# Fitting a minibinder to a carboxymuconolactone decarboxylase family protein

How can a binder cover exposed nonpolar side chains while accommodating the charges beside them? This mostly helical site, on a carboxymuconolactone decarboxylase family protein from Nocardiaceae, mixes tryptophan, proline and methionine with hydroxyl, acidic and basic groups.

Target: MPADQRERGLAMMDRVYGPGYHELVPPEEHSFPSAEETVRHLFGDIWSRPGLGMRERRLITIGATAMLGRADLLETQARGALLAGDLTAEELREIVLHLHFYVGWPNATSIMAAVEKVIRGS

Starting binder, 73 residues: SAESADERRRELEELFMEMAMELQANLAADDGSDPARSRRIDQLVDDLSAISELRRRGEIPTEEFLEYLRERR

The two are predicted to dock like this:
């Protein structure tokens, strides 16, 4: 049922980003098609596919977000990873070190600040 | 003026780099036992986050913002 897939997507959003995150998603009747595809297919199916685990999918997503320089999104992703126990503070710092050599130093500085903000606030 | 705006942008980039290096040095030295270091790390994290957001939006820093950053060095 399409509704079952949507409910699975909302539940996965909470697993990825933390309890209650799904509350940011508007009701289906007030949502756009691209947002509904994100909930149903990205979160409701792709995140649970067996080819990669949640931890690996988090690492890929953090890398993409870091390259974009979106420190706000990176905070959300890092916080979700800590809450779920999928990444540790030490691992987040290692990710920042690694990415210094791939995303350019201005982006790396931004993600370093974002990651430390999350770690020190937890 | 355009020259003044360019100068402010260049100074912001220099402060961003300098503060980033200071944060890295403080994190490397931090064993959790020094309250002054902990406060400095928190200050650097907050200030770097503010600079990062301003840079992402393409905004020109005001002289007042630069003075604020200089005083926190």
């Amino acid at each position: 049922m399409p509704a079952d897939q949507r409910e699975r997507g909302l539940a996965m959003m909470d697993r990825v980003y933390g309890p209650g995150y799904h509350e940011l998603v508007p009701p289906e009747e007030h949502s756009f098609p691209s947002a509904e595809e994100t909930v149903r297919h990205l979160f409701g199916d792709i995140w649970s596919r067996p080819g990669l685990g949640m931890r690996e999918r988090r690492l890929i997503t953090i890398g993409a977000t870091a390259m974009l320089g979106r420190a706000d999104l990176l905070e959300t992703q890092a916080r979700g990873a800590l809450l779920a126990g999928d990444l540790t503070a030490e691992e987040l710092r290692e990710i920042v070190l690694h990415l210094h050599f791939y995303v350019g130093w201005p982006n790396a500085t931004s993600i370093m600040a974002a990651v430390e903000k999350v770690i020190r606030g937890s | 003026s355009a020259e003044s705006a360019d100068e402010r942008r260049r100074e912001l980039e220099e402060l961003f780099m300098e503060m980033a290096m200071e944060l890295q040095a403080n994190l490397a030295a931090d064993d959790g036992s020094d309250p002054a270091r902990s406060r400095r790390i928190d200050q650097l994290v907050d200030d770097l986050s503010a600079i990062s957001e301003l840079r992402r939006r393409g905004e020109i820093p005001t002289e007042e913002f630069l003075e604020y950053l200089r005083e926190r060095r």

All structures and effects on binding described here come from computation rather than measurement. Each round alters the reference, the best design so far. Target residues are labelled as such; all others belong to the binder.

## Round 1

In helix 2, S38 hydrogen-bonds to target R120, and V45 rests against target K117. What follows from S38->H and V45->M?

Prediction: Predicted affinity is far lower, and no reliable binding arrangement emerges. Lost hydrogen bonding or added bulk could be responsible.

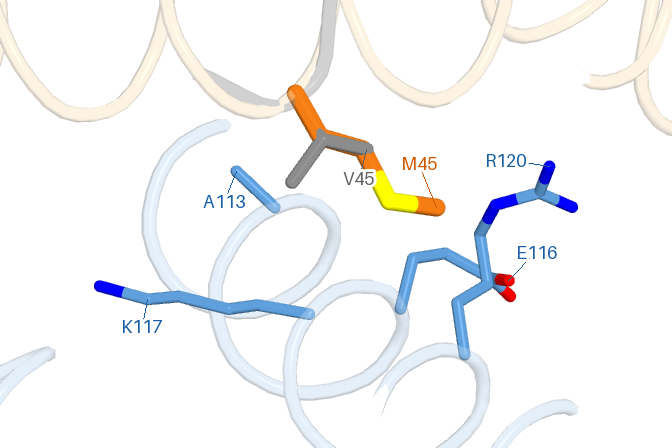
V45->M overlaid on the earlier pose near target A113, E116, K117 and R120, with the old side chain gray, the new orange and target residues blue. Throughout, dashed lines are the polar contacts of just the one model drawn; the text goes by what most predictions agree on, which may be fewer bonds.

## Round 2

A20 in helix 1 touches target T109, while S52 in helix 2 hydrogen-bonds to target S110. How do A20->M and S52->Q fare?

Prediction: The pair ranks far worse and cannot be placed confidently. Longer side chains may not fit these close approaches.

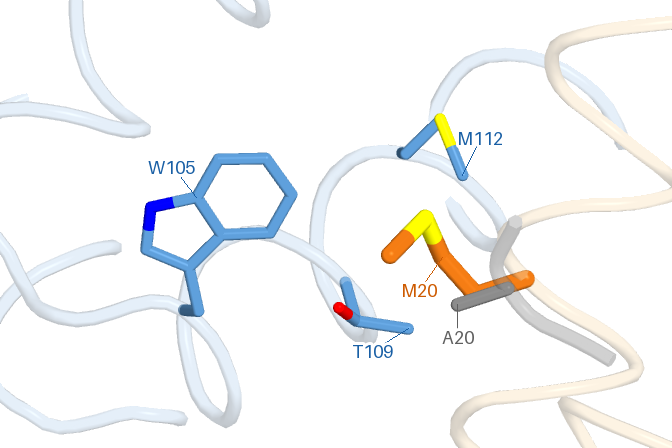
A20->M beside target W105, T109 and M112.

## Round 3

F16 covers target W105, P106 and T109; L23 meets target M112; D42 forms a salt bridge with target R120; V45 touches target K117. What about F16->N, L23->F, D42->L and V45->A?

Prediction: They are expected to reduce affinity. The pose is uncertain, but giving up nonpolar surface and a charge pair is plausibly costly.

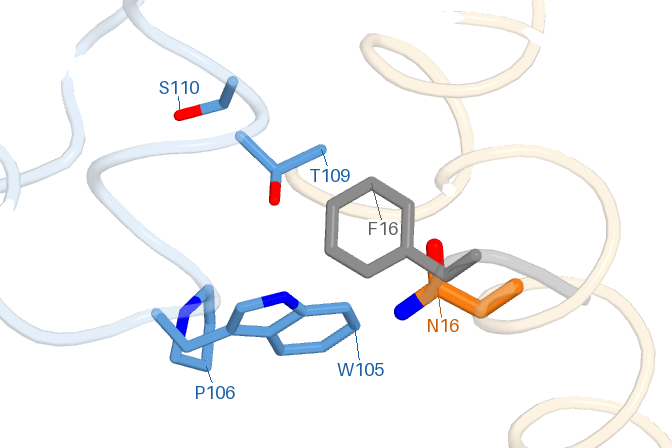
F16->N near target W105, P106, T109 and S110.

## Round 4

A20 contacts target T109, and R56 in helix 2 lies near target R70. What do A20->G and R56->Q do?

Prediction: They are predicted to boost binding and enter the reference. Q56 packs against target R70, probably relieving repulsion between positive charges. G20 only grazes target T109 and M112, while F16 loses target W105 and Q24 loses its hydrogen bond to target H100. Neither substitution's contribution is isolated.

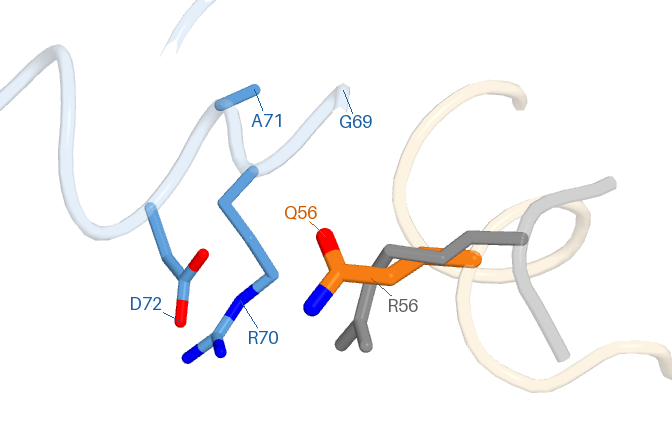
R56->Q beside target G69, R70, A71 and D72.

## Round 5

E3, R8 and N26 in helix 1 lack lasting target contacts; Q56 touches target R70. How do E3->R, R8->L, N26->F and Q56->R compare?

Prediction: This variant ranks worse. The first three positions stay unengaged, and Q24 regains its bond to target H100. Renewed repulsion between R56 and target R70 is the likeliest cost.

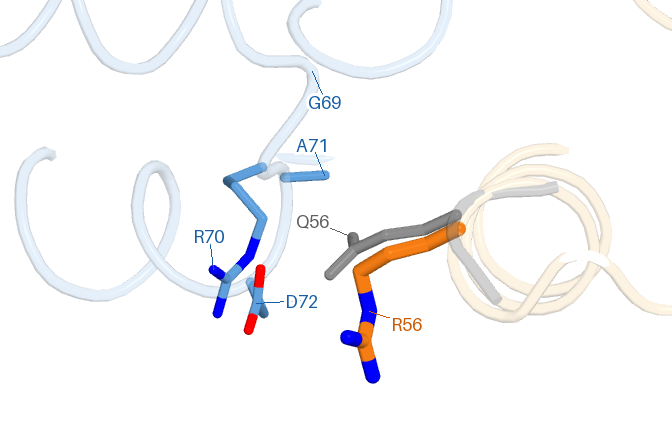
Q56->R near target G69, R70, A71 and D72.

## Round 6

In helix 1, E13 has no regular partner, while F16 contacts target P106, T109 and S110. What happens with E13->M and F16->L?

Prediction: Predicted affinity is lower. M13 reaches target P106, but L16 keeps only target P106 and T109. In this setting, methionine may not compensate for the missing ring.

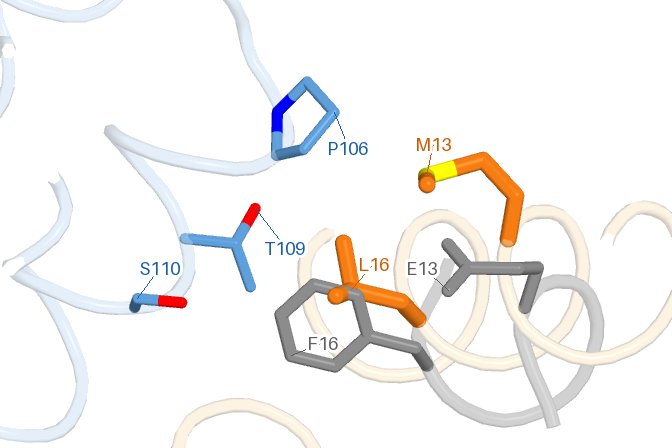
F16->L and E13->M with target P106, T109 and S110.

## Round 7

Along helix 2, L48 touches target A113 and S52 hydrogen-bonds to target S110. What is the effect of L48->I and S52->T?

Prediction: Together they are expected to enhance affinity, and both are kept. I48 spans target T109 and A113, T52 adds packing to its bond with target S110, and Q56 gains a hydrogen bond to the backbone of target G69. Beta-branched side chains may fill this space more snugly.

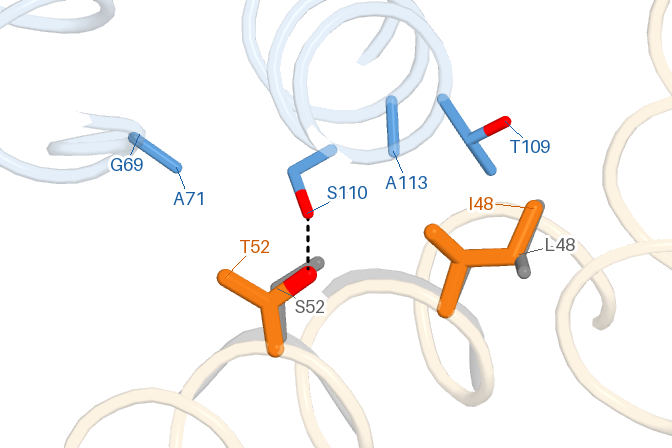
L48->I and S52->T with target G69, T109, S110 and A113.

## Round 8

S38 hydrogen-bonds to target R120, which I41 also touches. How do S38->E and I41->V perform?

Prediction: They are predicted to diminish binding. E38 keeps the backbone hydrogen bond and forms a salt bridge with target R120, and V41 stays in contact, so the contacts leave the decline unexplained.

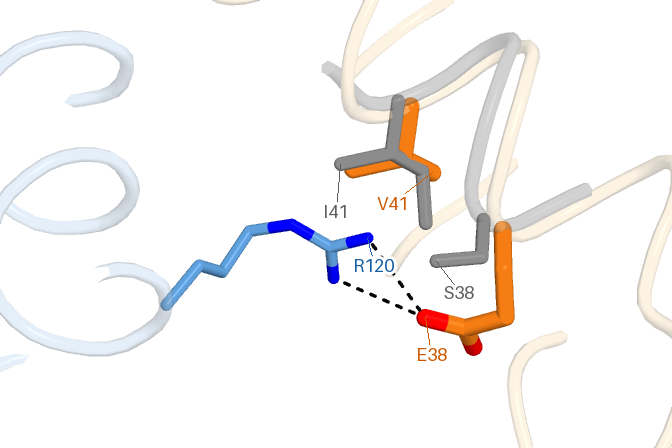
S38->E and I41->V around target R120.

## Round 9

L27 meets target M112 and E116; D42 pairs with target R120; I48 spans target T109 and A113; Q56 bonds to target G69. What results from L27->M, D42->E, I48->T and Q56->G?

Prediction: Predicted affinity is much lower. M27 keeps its partners and F16 regains target W105, but E42 merely brushes target R120, S38 loses its backbone bond, T48 loses target A113, and G56 disengages. These helix 2 losses probably add up.

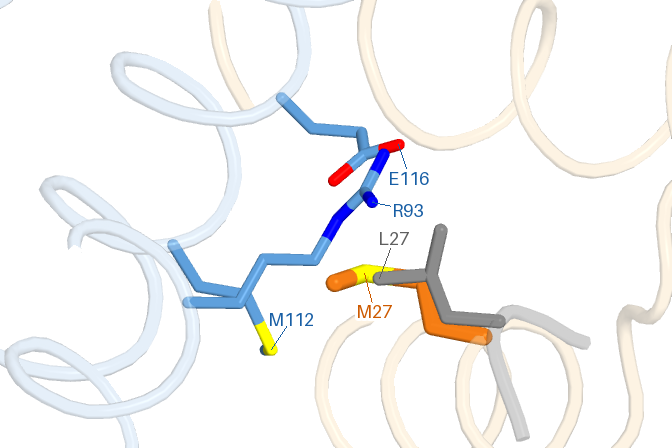
L27->M near target R93, M112 and E116.

## Round 10

L23 touches target M112, I48 meets target T109 and A113, and T52 and Q56 bond to target S110 and G69, respectively. What of L23->F, I48->F, T52->I and Q56->Y?

Prediction: The design ranks far worse, with no dependable pose. Three new rings may crowd the interface, and I52 lacks a hydrogen-bonding hydroxyl.

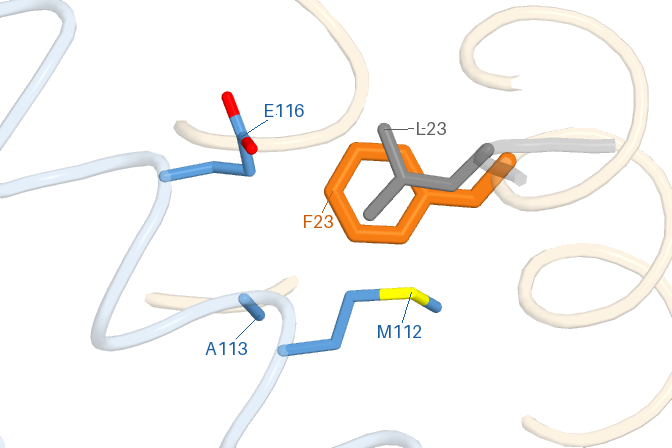
L23->F beside target M112, A113 and E116.

## Round 11

M17 lies against target W105 and P106, while R55 skims target P106 and S110. How do M17->A and R55->M affect things?

Prediction: Predicted affinity is about unchanged, and the reference stays. Neither new residue keeps a steady contact, suggesting that the old ones contribute little here.

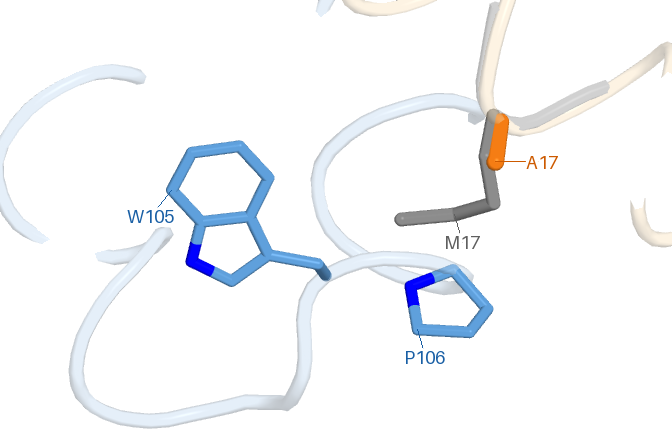
M17->A near target W105 and P106.

## Round 12

F16 contacts target P106 and T109, and V45 touches target K117; E13 and helix 3's E71 are unengaged. What comes of E13->M, F16->L, V45->I and E71->A?

Prediction: Predicted affinity is higher, and all four join the reference. M13 and L16 both contact target W105 and P106, with L16 retaining target T109. I45 spans target E116 and K117, and L23 gains target A113. Since the first two substitutions rank worse in round 6, their value may depend on I45, A71 or the round 7 changes.

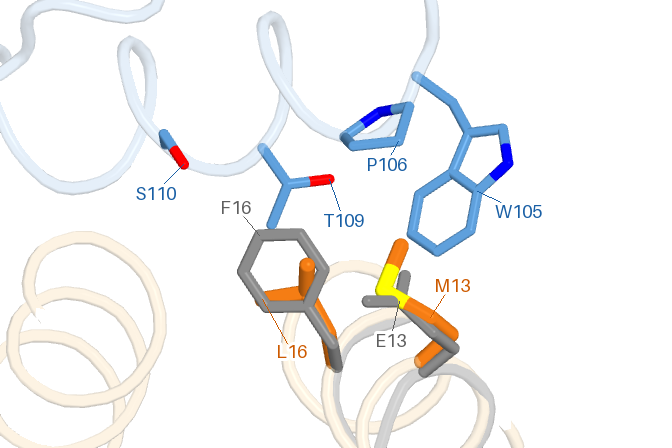
F16->L and E13->M with target W105, P106, T109 and S110.

## Round 13

Neither I60, in a loop, nor Y68, in helix 3, steadily touches the target. What do I60->V and Y68->F bring?

Prediction: The ranking hardly moves, so the reference stands. Both remain outside the interface, which probably explains the tolerance.

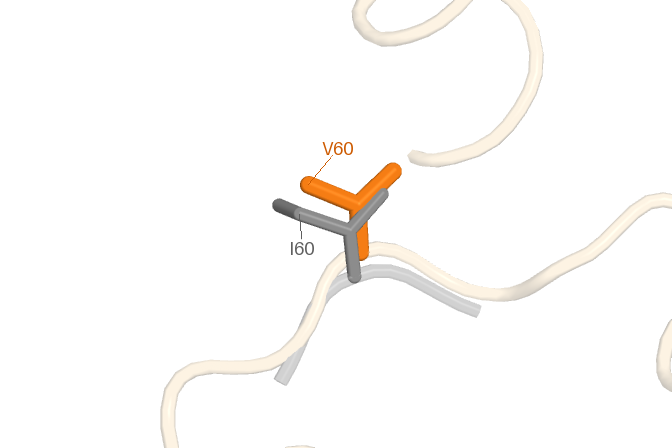
I60->V, with no target residue near enough to draw.

## Round 14

M17 touches target W105, and S38 hydrogen-bonds to target R120. Where do M17->L and S38->E lead?

Prediction: Reduced affinity is expected. L17 adds target P106 and E38 forms a salt bridge with target R120, but M13 and L16 lose target W105, and L23 loses target A113. The new contacts may come at the expense of neighbouring packing.

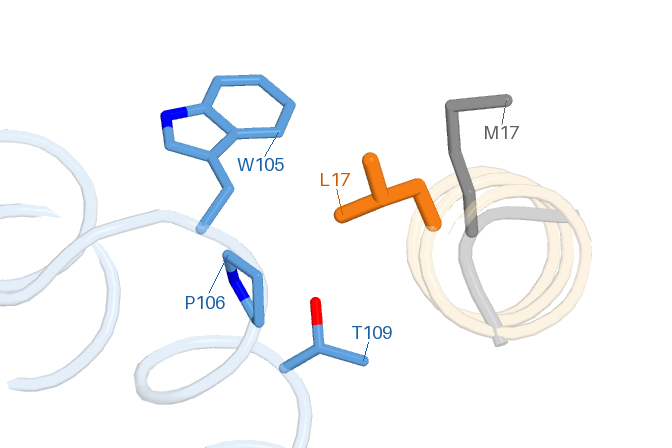
M17->L beside target W105, P106 and T109.

## Round 15

I45 rests on target E116 and K117, and I48 on target T109 and A113. How do I45->N and I48->F fare?

Prediction: They are predicted to diminish binding sharply, leaving no trustworthy pose. Asparagine offers less nonpolar surface, and phenylalanine may be too large.

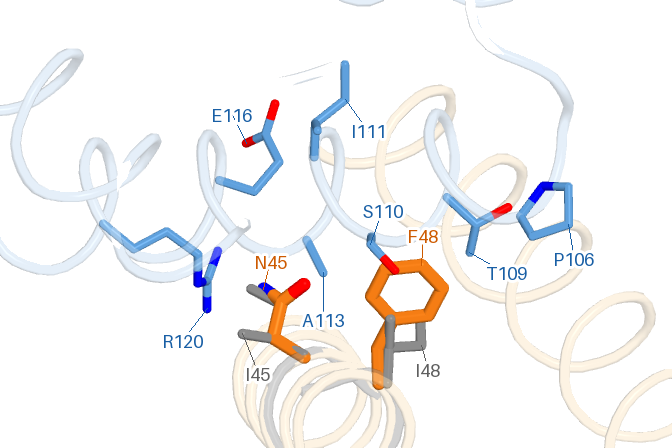
I45->N and I48->F overlaid on the earlier pose near target T109, S110, A113 and E116.

## Round 16

L16 covers target W105, P106 and T109, while loop residue D30 grazes target R120. What follows from L16->I and D30->N?

Prediction: The pair ranks worse. N30 still grazes target R120, but I16 retains only target T109, and M13 loses target W105. Branching nearer the backbone probably suits this patch less well.

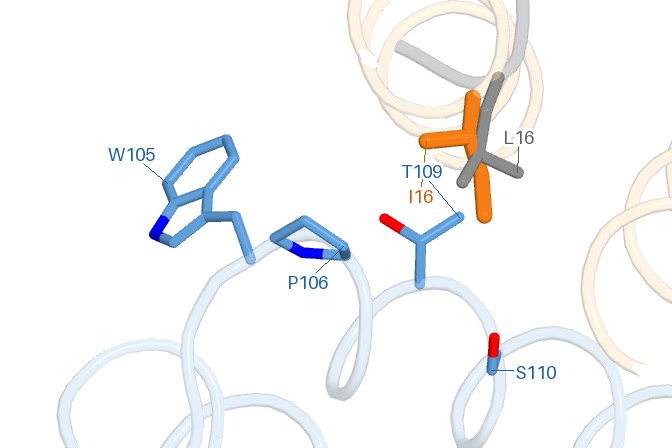
L16->I near target W105, P106, T109 and S110.

## Round 17

I48 meets target T109 and A113, T52 bonds to target S110, Q56 engages target G69 and R70, and I60 has no partner. What about I48->L, T52->S, Q56->R and I60->M?

Prediction: Predicted affinity is far lower. L48 keeps both partners and M60 stays unengaged, but S52 retains only its hydrogen bond, and M13 and L16 lose target W105. R56 forfeits the bond to target G69 and probably repels target R70.

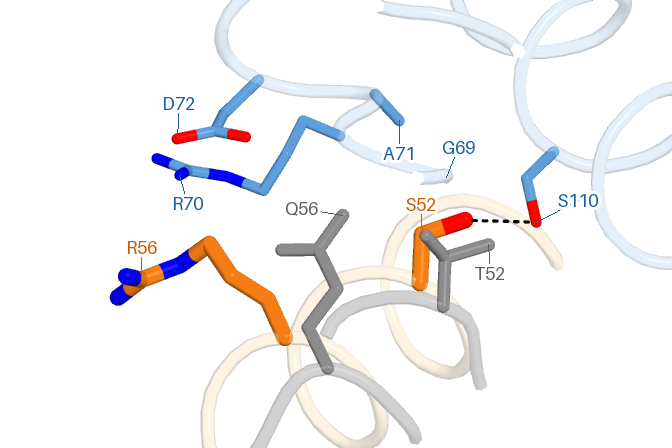
Q56->R and T52->S with target G69, R70 and S110.

## What the predictions favor

The best design comes from round 12 and ranks far better than the start, with a confidently modelled interface. It carries E13->M, F16->L, A20->G, V45->I, L48->I, S52->T, R56->Q and E71->A.

Final binder: SAESADERRRELMELLMEMGMELQANLAADDGSDPARSRRIDQLIDDISAITELRQRGEIPTEEFLEYLRARR

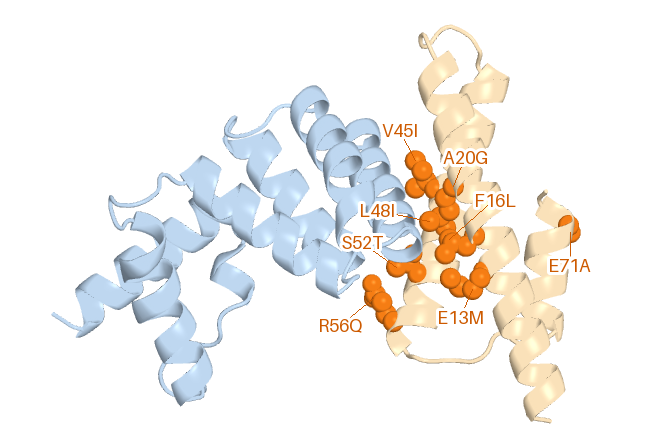
The final complex, with the target pale blue, the binder pale orange and side chains that differ from the start as orange spheres.

Because substitutions come in groups, individual preferences are inferences. On helix 1, the predictions favor nonpolar M13 and L16 over target W105 and P106, at least alongside the final helix 2. L23, Q24 and L27 extend the packing across target M112, A113 and E116.

On helix 2, they favor compact, branched nonpolar residues at 45 and 48, a small hydroxyl-bearing threonine at 52 for target S110, and a neutral amide at 56 for target G69 and R70. S38, I41 and D42 hold target R120 through hydrogen bonds, packing and a salt bridge.

The predictions argue against positive charge at 56, bulky residues at 20, 48 or 52, isoleucine at 16, and replacing S38 with something larger, even when it offers a salt bridge.